A tyrosine with a tryptophan nearby on the same strand gives this site its most distinctive feature. The target is an L,D-transpeptidase-like protein from Micrococcales, possibly a single domain of it, and the binder is a 69-residue minibinder with two helices. Every structure and every change in binding described here comes from computer prediction, with no laboratory measurement.

Target sequence: MGAQISRRTAVLGIGGVLGAAATAQVAQSSGAFAAPSATGSYRPMQYGSTGNDVRAVQTSLAAAGFWCGSADGSYGALTQQAVMALQKAYGARRTGRVDYWTWTKVHLRRRTYSRYRHDGIEIDKTRQLLLVVRGAAVHSVFNTSTGNGEWFSYQGRWVRATTPSGTFSIFRGGSNGWDYGALGGLYRPRYFNGGIAIHGSPSIPGYAASHGCCRLTTRAQDHLLATGRLAIGTKVRVY

Starting binder: MKKDDSDKEEDLKAMLLQLKDQMKEFAPMFMHLLKKAPDKSPEELKEQMEAIMKQFPKSLKELLKMYTE

The tyrosine is the target's Tyr180 and its neighbor is Trp178. The binder's first helix runs from the target's Gln46 and Tyr47, past Pro202, to this aromatic pair, while its second touches the target's Leu183, Ser201 and Ser203. Each round mutates the best design so far, called the parent, and is compared with it. All mutations are in the binder.

Problem: What does Phe26→Ala + Glu47→Met do? Phe26 rests on the target's Pro202 and Ser203, and Glu47, in the second helix, grazes its Ala182.

Solution: The variant scores level with the parent, which stays. The binder shifts, Ala26 has no lasting contact, and Met47 lies against the target's Gly181 and Ala182. The binder's Glu25 trades the target's Pro202 for a salt bridge to Arg219, so gains may offset losses.

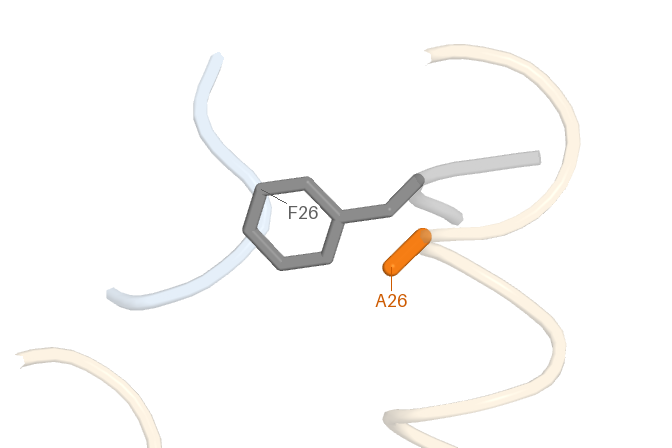
Phe26→Ala, with the old binder overlaid on the new pose and no target residue near enough to draw; close-ups show old side chains in gray, new ones in orange and target residues in blue. Each close-up shows one of several predicted models, with close polar atoms joined by dashes; some don't hold up in repeat predictions, and the text doesn't count them.

Problem: How does Ala14→Glu + Glu47→Gly fare? Ala14, in the first helix, sits against the target's Gln46, and Glu47 just reaches its Ala182.

Solution: Predicted affinity falls steeply, and the pair is dropped. No reliable pose emerges. A charged glutamate may not fit where alanine did, and glycine tends to loosen helices, but the effects cannot be separated.

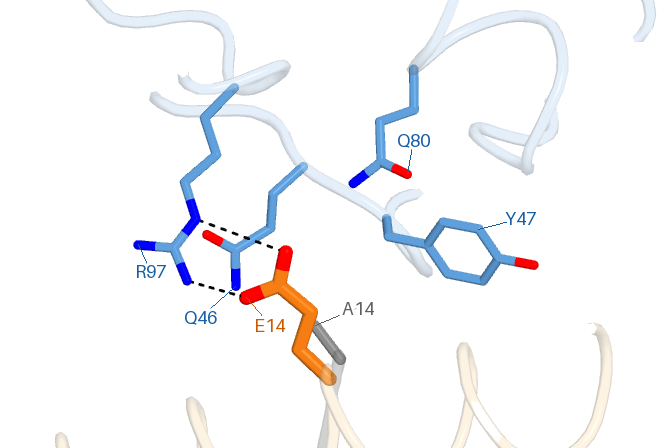
Ala14→Glu with the target's Gln46, Tyr47, Gln80 and Arg97.

Problem: What follows from Gln18→Ala + Asp21→Thr + Phe26→Gln + Ala51→Leu? Gln18 and Asp21 lie against the target's Tyr47 and hydrogen-bond to its Gln80 and Tyr47, respectively. Phe26 covers the target's Pro202 and Ser203, and Ala51 meets its Leu183.

Solution: The calculation strongly disfavors the set, so the parent is kept. The binder's placement becomes uncertain. Disturbing both polar partners around Tyr47 could be costly, though any of the mutations might contribute.

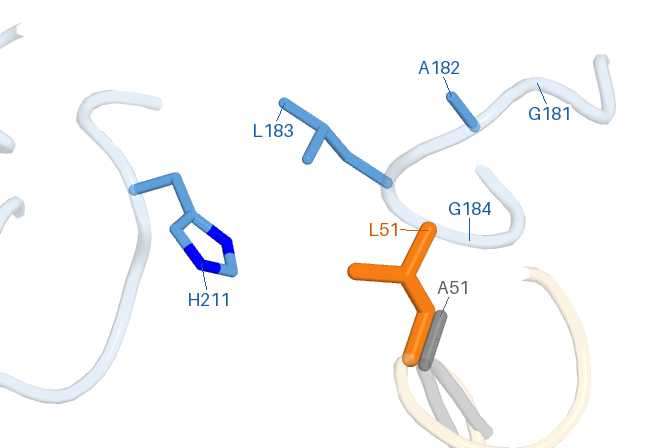
Ala51→Leu, overlaid on the parent's pose, with the target's Gly181 to Gly184 and His211.

Problem: What about Gln18→Val + Phe26→Met + Gln48→Arg + Gln55→Met? Gln18 meets the target's Tyr47 and Gln80, Phe26 its Pro202 and Ser203, and Gln48 brushes its Gly181. Gln55 hydrogen-bonds with the target's Ser201 and Ser203.

Solution: This variant ranks lower and is set aside. It too lacks a dependable pose. Valine and methionine cannot reproduce glutamine's side-chain hydrogen bonds, which is one possible cause.

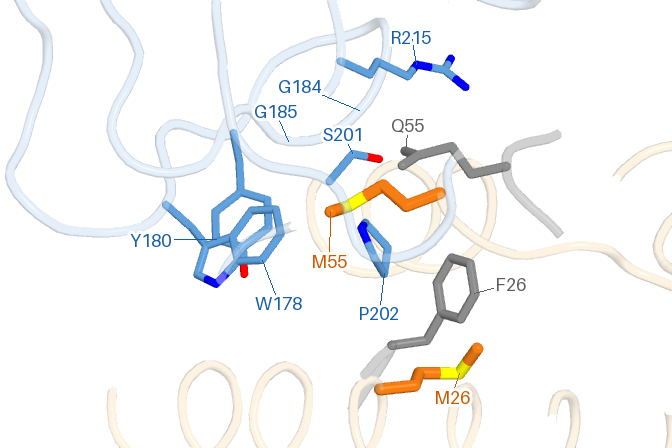
Gln55→Met and Phe26→Met with target residues including Trp178, Tyr180, Ser201 and Pro202.

Problem: Does Glu69→Gln matter? Glu69 ends the binder chain and has no stable contact with the target.

Solution: Predicted affinity holds steady, and the parent remains. Gln69 is equally unengaged, so removing the charge probably has little to act on in this pose.

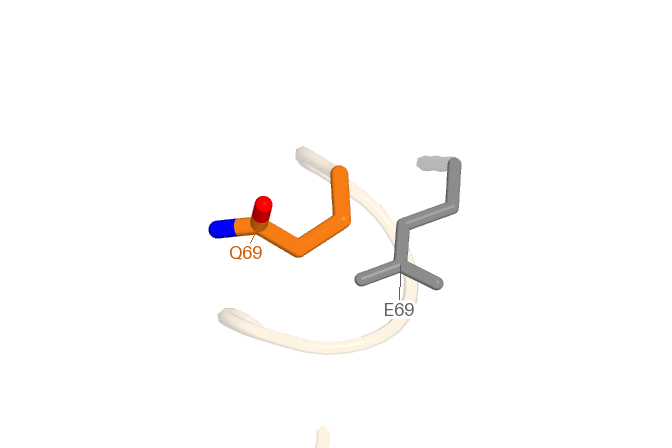
Glu69→Gln, with no target residue close enough to show.

Problem: What is the effect of Met66→Leu? Met66, late in the second helix, makes no regular contact with the target.

Solution: The two designs rank about equally, so the mutation is not kept. Leu66 also stays clear of the target, which may explain the tie, although the binder moves and its Ala51 leaves the target's Leu183.

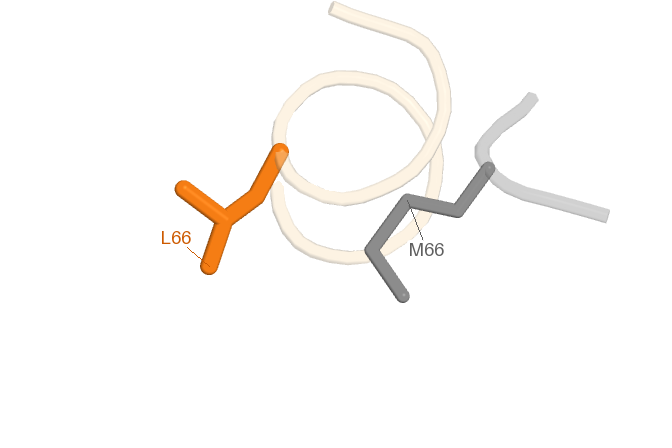
Met66→Leu, with the old binder overlaid on the new pose and no target residue in drawing range.

Problem: How does the site respond to Gln18→Trp + His32→Trp + Ala51→Leu + Gln55→Asn? Gln18 contacts the target's Tyr47 and Gln80, His32 its Tyr180, Ala51 its Leu183, and Gln55 its Ser201 and Ser203.

Solution: The variant is predicted to bind much worse and is discarded. Its position cannot be modelled with confidence. The tryptophans and leucine may crowd the interface, while asparagine may fall short of glutamine's partners.

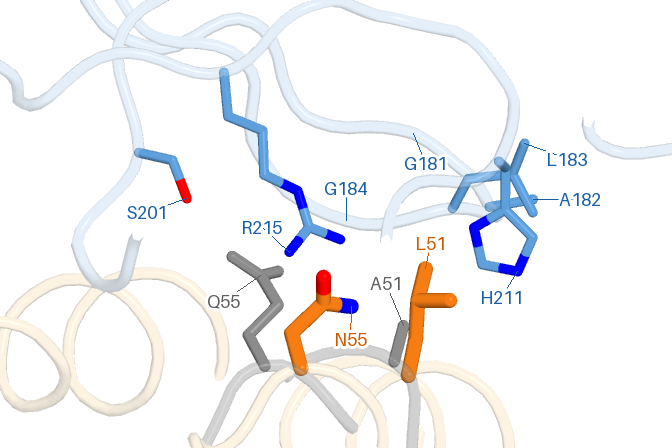
Gln55→Asn and Ala51→Leu, overlaid on the parent's pose, with target residues including Leu183, Gly184, Ser201 and Arg215.

Problem: What comes of Phe26→Tyr + Leu60→Val? Phe26 lies on the target's Pro202 and Ser203, whereas Leu60, in the second helix, has no steady target partner.

Solution: The pair scores below the parent and goes no further. The pose moves, yet Tyr26 keeps the same partners and Val60 gains none, so the contacts do not explain the drop. Valine's poor fit to helices could play a part.

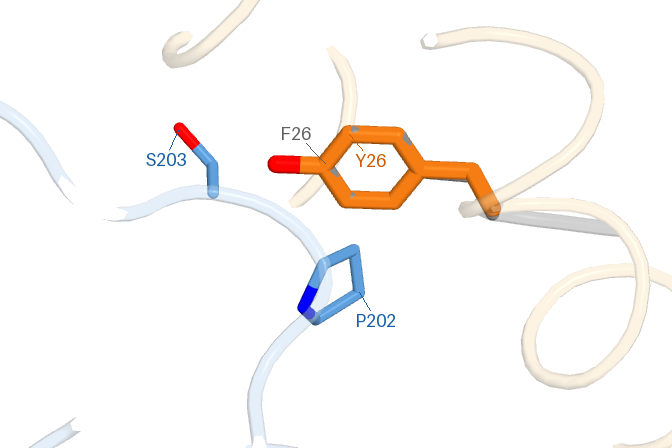
Phe26→Tyr with the target's Pro202 and Ser203.

Problem: What does Glu47→Met do alone? Glu47 only skims the target's Ala182.

Solution: The calculation shows no real preference, and the parent stands. Met47 forms no lasting contact. Since this mutation is neutral alone, the first round suggests that the starting design can also spare the ring of Phe26.

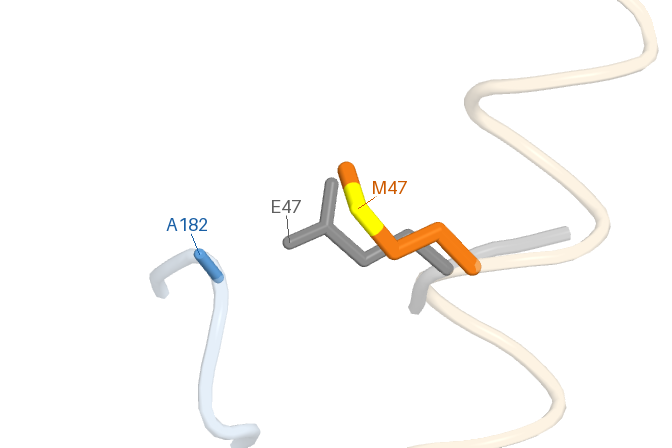
Glu47→Met beside the target's Ala182.

Problem: How does Lys65→Ala + Met66→Leu compare? Neither residue, near the end of the second helix, steadily touches the target.

Solution: Predicted affinity rises, and this becomes the parent. The binder resettles, with Ala65 grazing the target's Tyr207 and Leu66 in a backbone hydrogen bond with its Arg97. The binder's Gln22 now hydrogen-bonds to the target's Pro202 backbone, and Met29 and His32 to its Tyr180, though some packing on Pro202, Ser203 and Trp178 is lost.

Met66→Leu alone changed little, which points to Lys65→Ala, by itself or together with the leucine. Removing a long, positive side chain may let this end approach an arginine-rich part of the target.

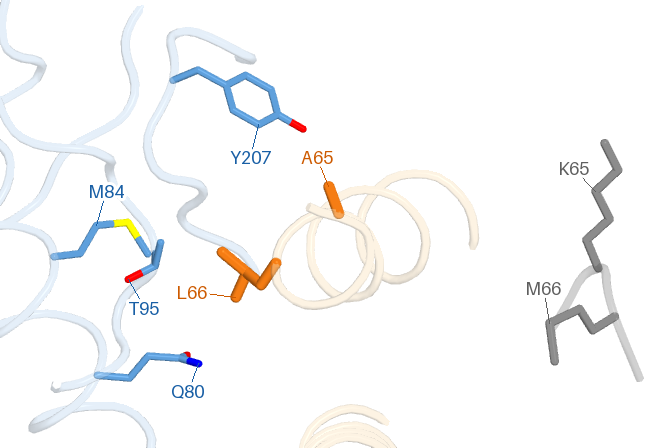
Met66→Leu and Lys65→Ala, with the old binder overlaid on the new pose, beside the target's Gln80, Met84, Thr95 and Tyr207.

Problem: What happens with His32→Asn + Glu69→Gln? His32 leans on and hydrogen-bonds to the target's Tyr180, and Glu69 now brushes its Arg93.

Solution: The calculation favors the pair, and both are carried forward. Asn32 keeps the hydrogen bond, while Gln69 makes backbone hydrogen bonds with the target's Arg93 and Arg94 and rests on its Thr95. The binder's Leu33 gains a backbone bond to Tyr180, and Glu25 reaches the target's Pro202 and Thr218. Glu69→Gln was neutral earlier, but the tail may now be close enough to use it. Neither mutation can take sole credit.

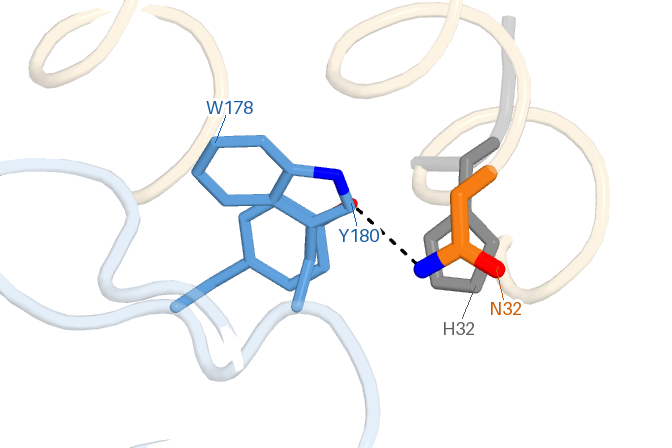
His32→Asn with the target's Trp178 and Tyr180.

Problem: What does Glu62→Ser change? In this parent, Glu62 of the second helix forms a salt bridge with the target's Arg215, hydrogen-bonds to its Ser203 and lies against its Pro205.

Solution: The variant ranks lower and is not retained. Ser62 loses all these partners, and new contacts elsewhere evidently do not compensate. Serine is probably too short to reach them, and it has no charge to pair with arginine.

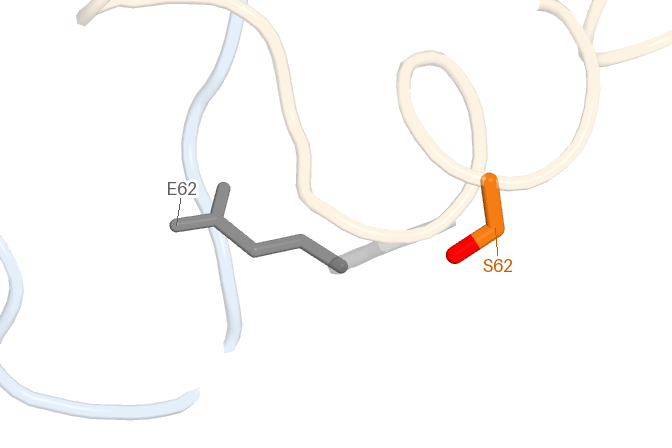
Glu62→Ser, with the old binder overlaid on the new pose and no target residue near enough to appear.

Problem: What is the result of Pro28→Asp? Pro28, within the first helix, lightly touches the target's Trp178.

Solution: The mutant is predicted to bind better and takes over as parent. Asp28 hydrogen-bonds to Trp178, and the binder's Met29 regains its packing on the target's Pro202. A carboxylate suits the tryptophan's ring NH, and removing a proline may also steady the helix.

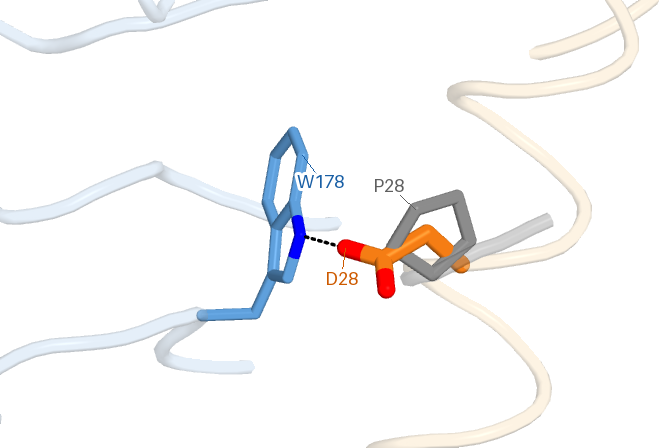
Pro28→Asp with the target's Trp178.

Problem: Where does Glu47→Met + Glu62→Lys lead? Glu47 now has no stable target contact, while Glu62 engages the target's Ser203, Pro205 and Arg215.

Solution: The variant scores far below the parent, which is kept. Met47 reaches the target's Ala182, but Lys62 finds no partner. The binder shifts, pulling Asp28 from the target's Trp178 and Leu66 from its Met84 and Arg97. Since Glu47→Met was neutral on the starting design, the likelier cause is the lysine, whose positive charge would oppose Arg215.

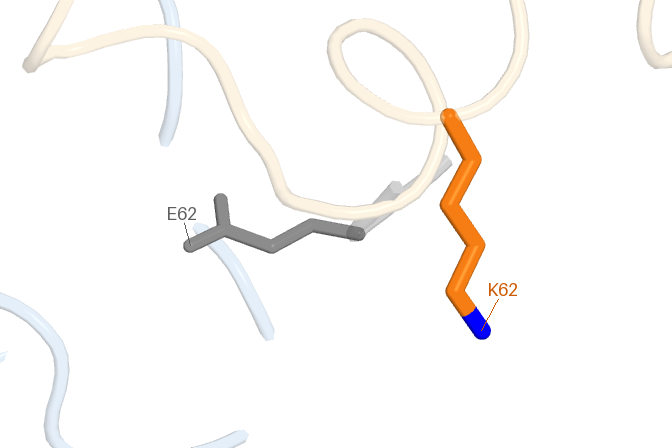
Glu62→Lys, with the old binder overlaid on the new pose and no target residue close enough to draw.

Problem: How does Asp7→Gln + Gln22→Met + Lys58→Gln + Ser59→Asp perform? Asp7 has no regular target partner, and Gln22 hydrogen-bonds to the backbone of the target's Pro202. Lys58 and Ser59 graze its His211 and Ser203, respectively.

Solution: Predicted affinity is essentially unchanged, so the parent continues. Gln7, Met22 and Gln58 only brush the target's Gln46, Pro202 and His211, while Asp59 settles against its Ser203. Small packing gains may balance the lost hydrogen bond.

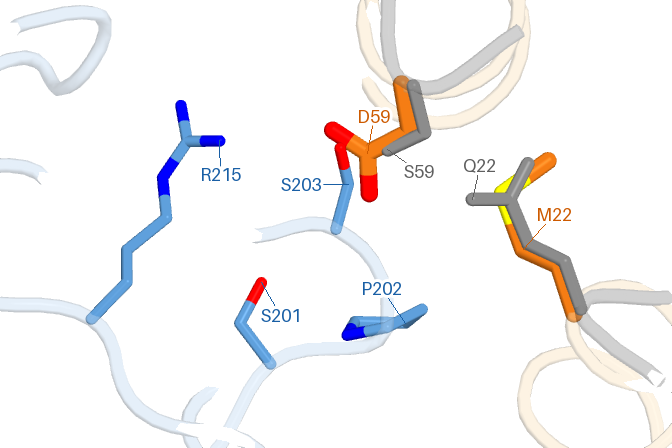
Ser59→Asp and Gln22→Met with the target's Ser201, Pro202, Ser203 and Arg215.

Problem: What does Gln22→Met + Phe26→Tyr + Asp39→Glu + Pro57→Phe bring? Gln22 hydrogen-bonds to the target's Pro202 backbone, and Phe26 rests on the same proline. Asp39 and Pro57, one in each helix, have no steady target contact.

Solution: This set ranks higher and is adopted. Met22 skims Pro202 and Ser203, Tyr26 stays on Pro202, and Glu39 and Phe57 remain off the interface. The binder's Asp21, Gln55 and Leu66 gain packing on the target's Tyr47, Gly184 and Thr95, while Leu66 loses its bond to Arg97. The mutated residues' own contacts do not explain the gain. Replacing Pro57 may regularize the second helix, but no variant isolates it.

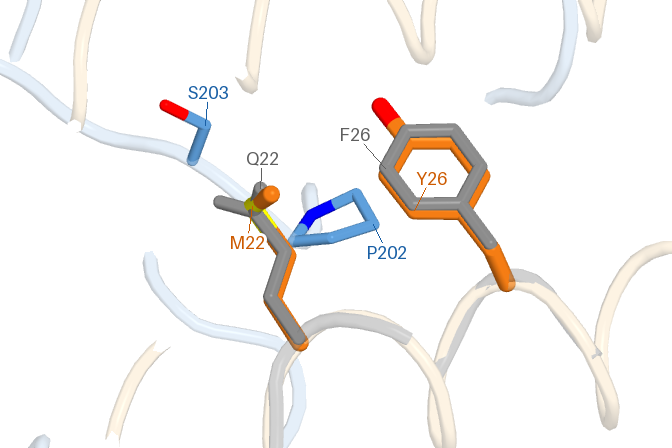
Gln22→Met and Phe26→Tyr with the target's Pro202 and Ser203.

That design is the best overall, with a confidently modelled interface and a predicted affinity far above the start. It carries Gln22→Met + Phe26→Tyr + Pro28→Asp + His32→Asn + Asp39→Glu + Pro57→Phe + Lys65→Ala + Met66→Leu + Glu69→Gln.

Final binder: MKKDDSDKEEDLKAMLLQLKDMMKEYADMFMNLLKKAPEKSPEELKEQMEAIMKQFFKSLKELLALYTQ

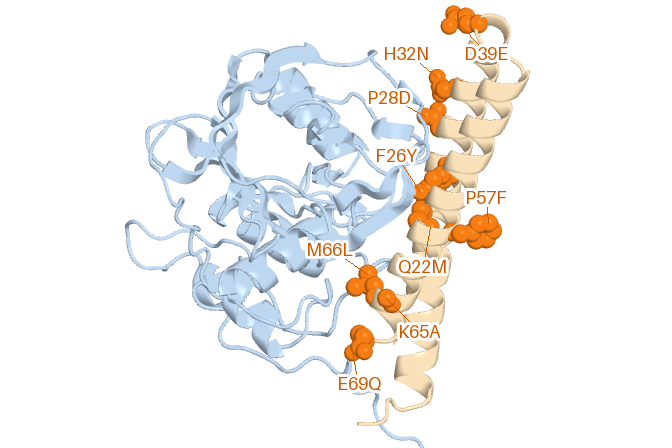
The whole final complex, with the target in pale blue, the binder in pale orange and side chains that differ from the start as orange spheres.

The predictions favor a binder that surrounds the target's Tyr180 with nonpolar side chains, here Met29, Leu33 and Ile52, supported by hydrogen bonds from Gln48 and Lys36 to that strand's backbone. The best-isolated preferences are both acidic: aspartate at binder position 28 for the target's Trp178, and glutamate at 62 for its Arg215 and Ser203. At the binder's far end, Ala65 with Leu66 is favored, and Gln69 reaches the target's Arg93. Position 26 covers the target's Pro202 but appears less demanding.

Around the target's Gln46, Tyr47 and Gln80, the best design retains a small Ala14, a nonpolar Leu17 and the hydrogen-bonding Gln18 and Asp21. It also keeps Ala51 and Gln55 against the target's stretch from Ala182 to Gly185. Every variant that changed 14, 18, 21, 51 or 55 ranked lower, though always with other mutations present. The calculations therefore counsel caution with added bulk or lost hydrogen bonds at those positions, and argue most directly against giving up the long, negative side chain that faces Arg215.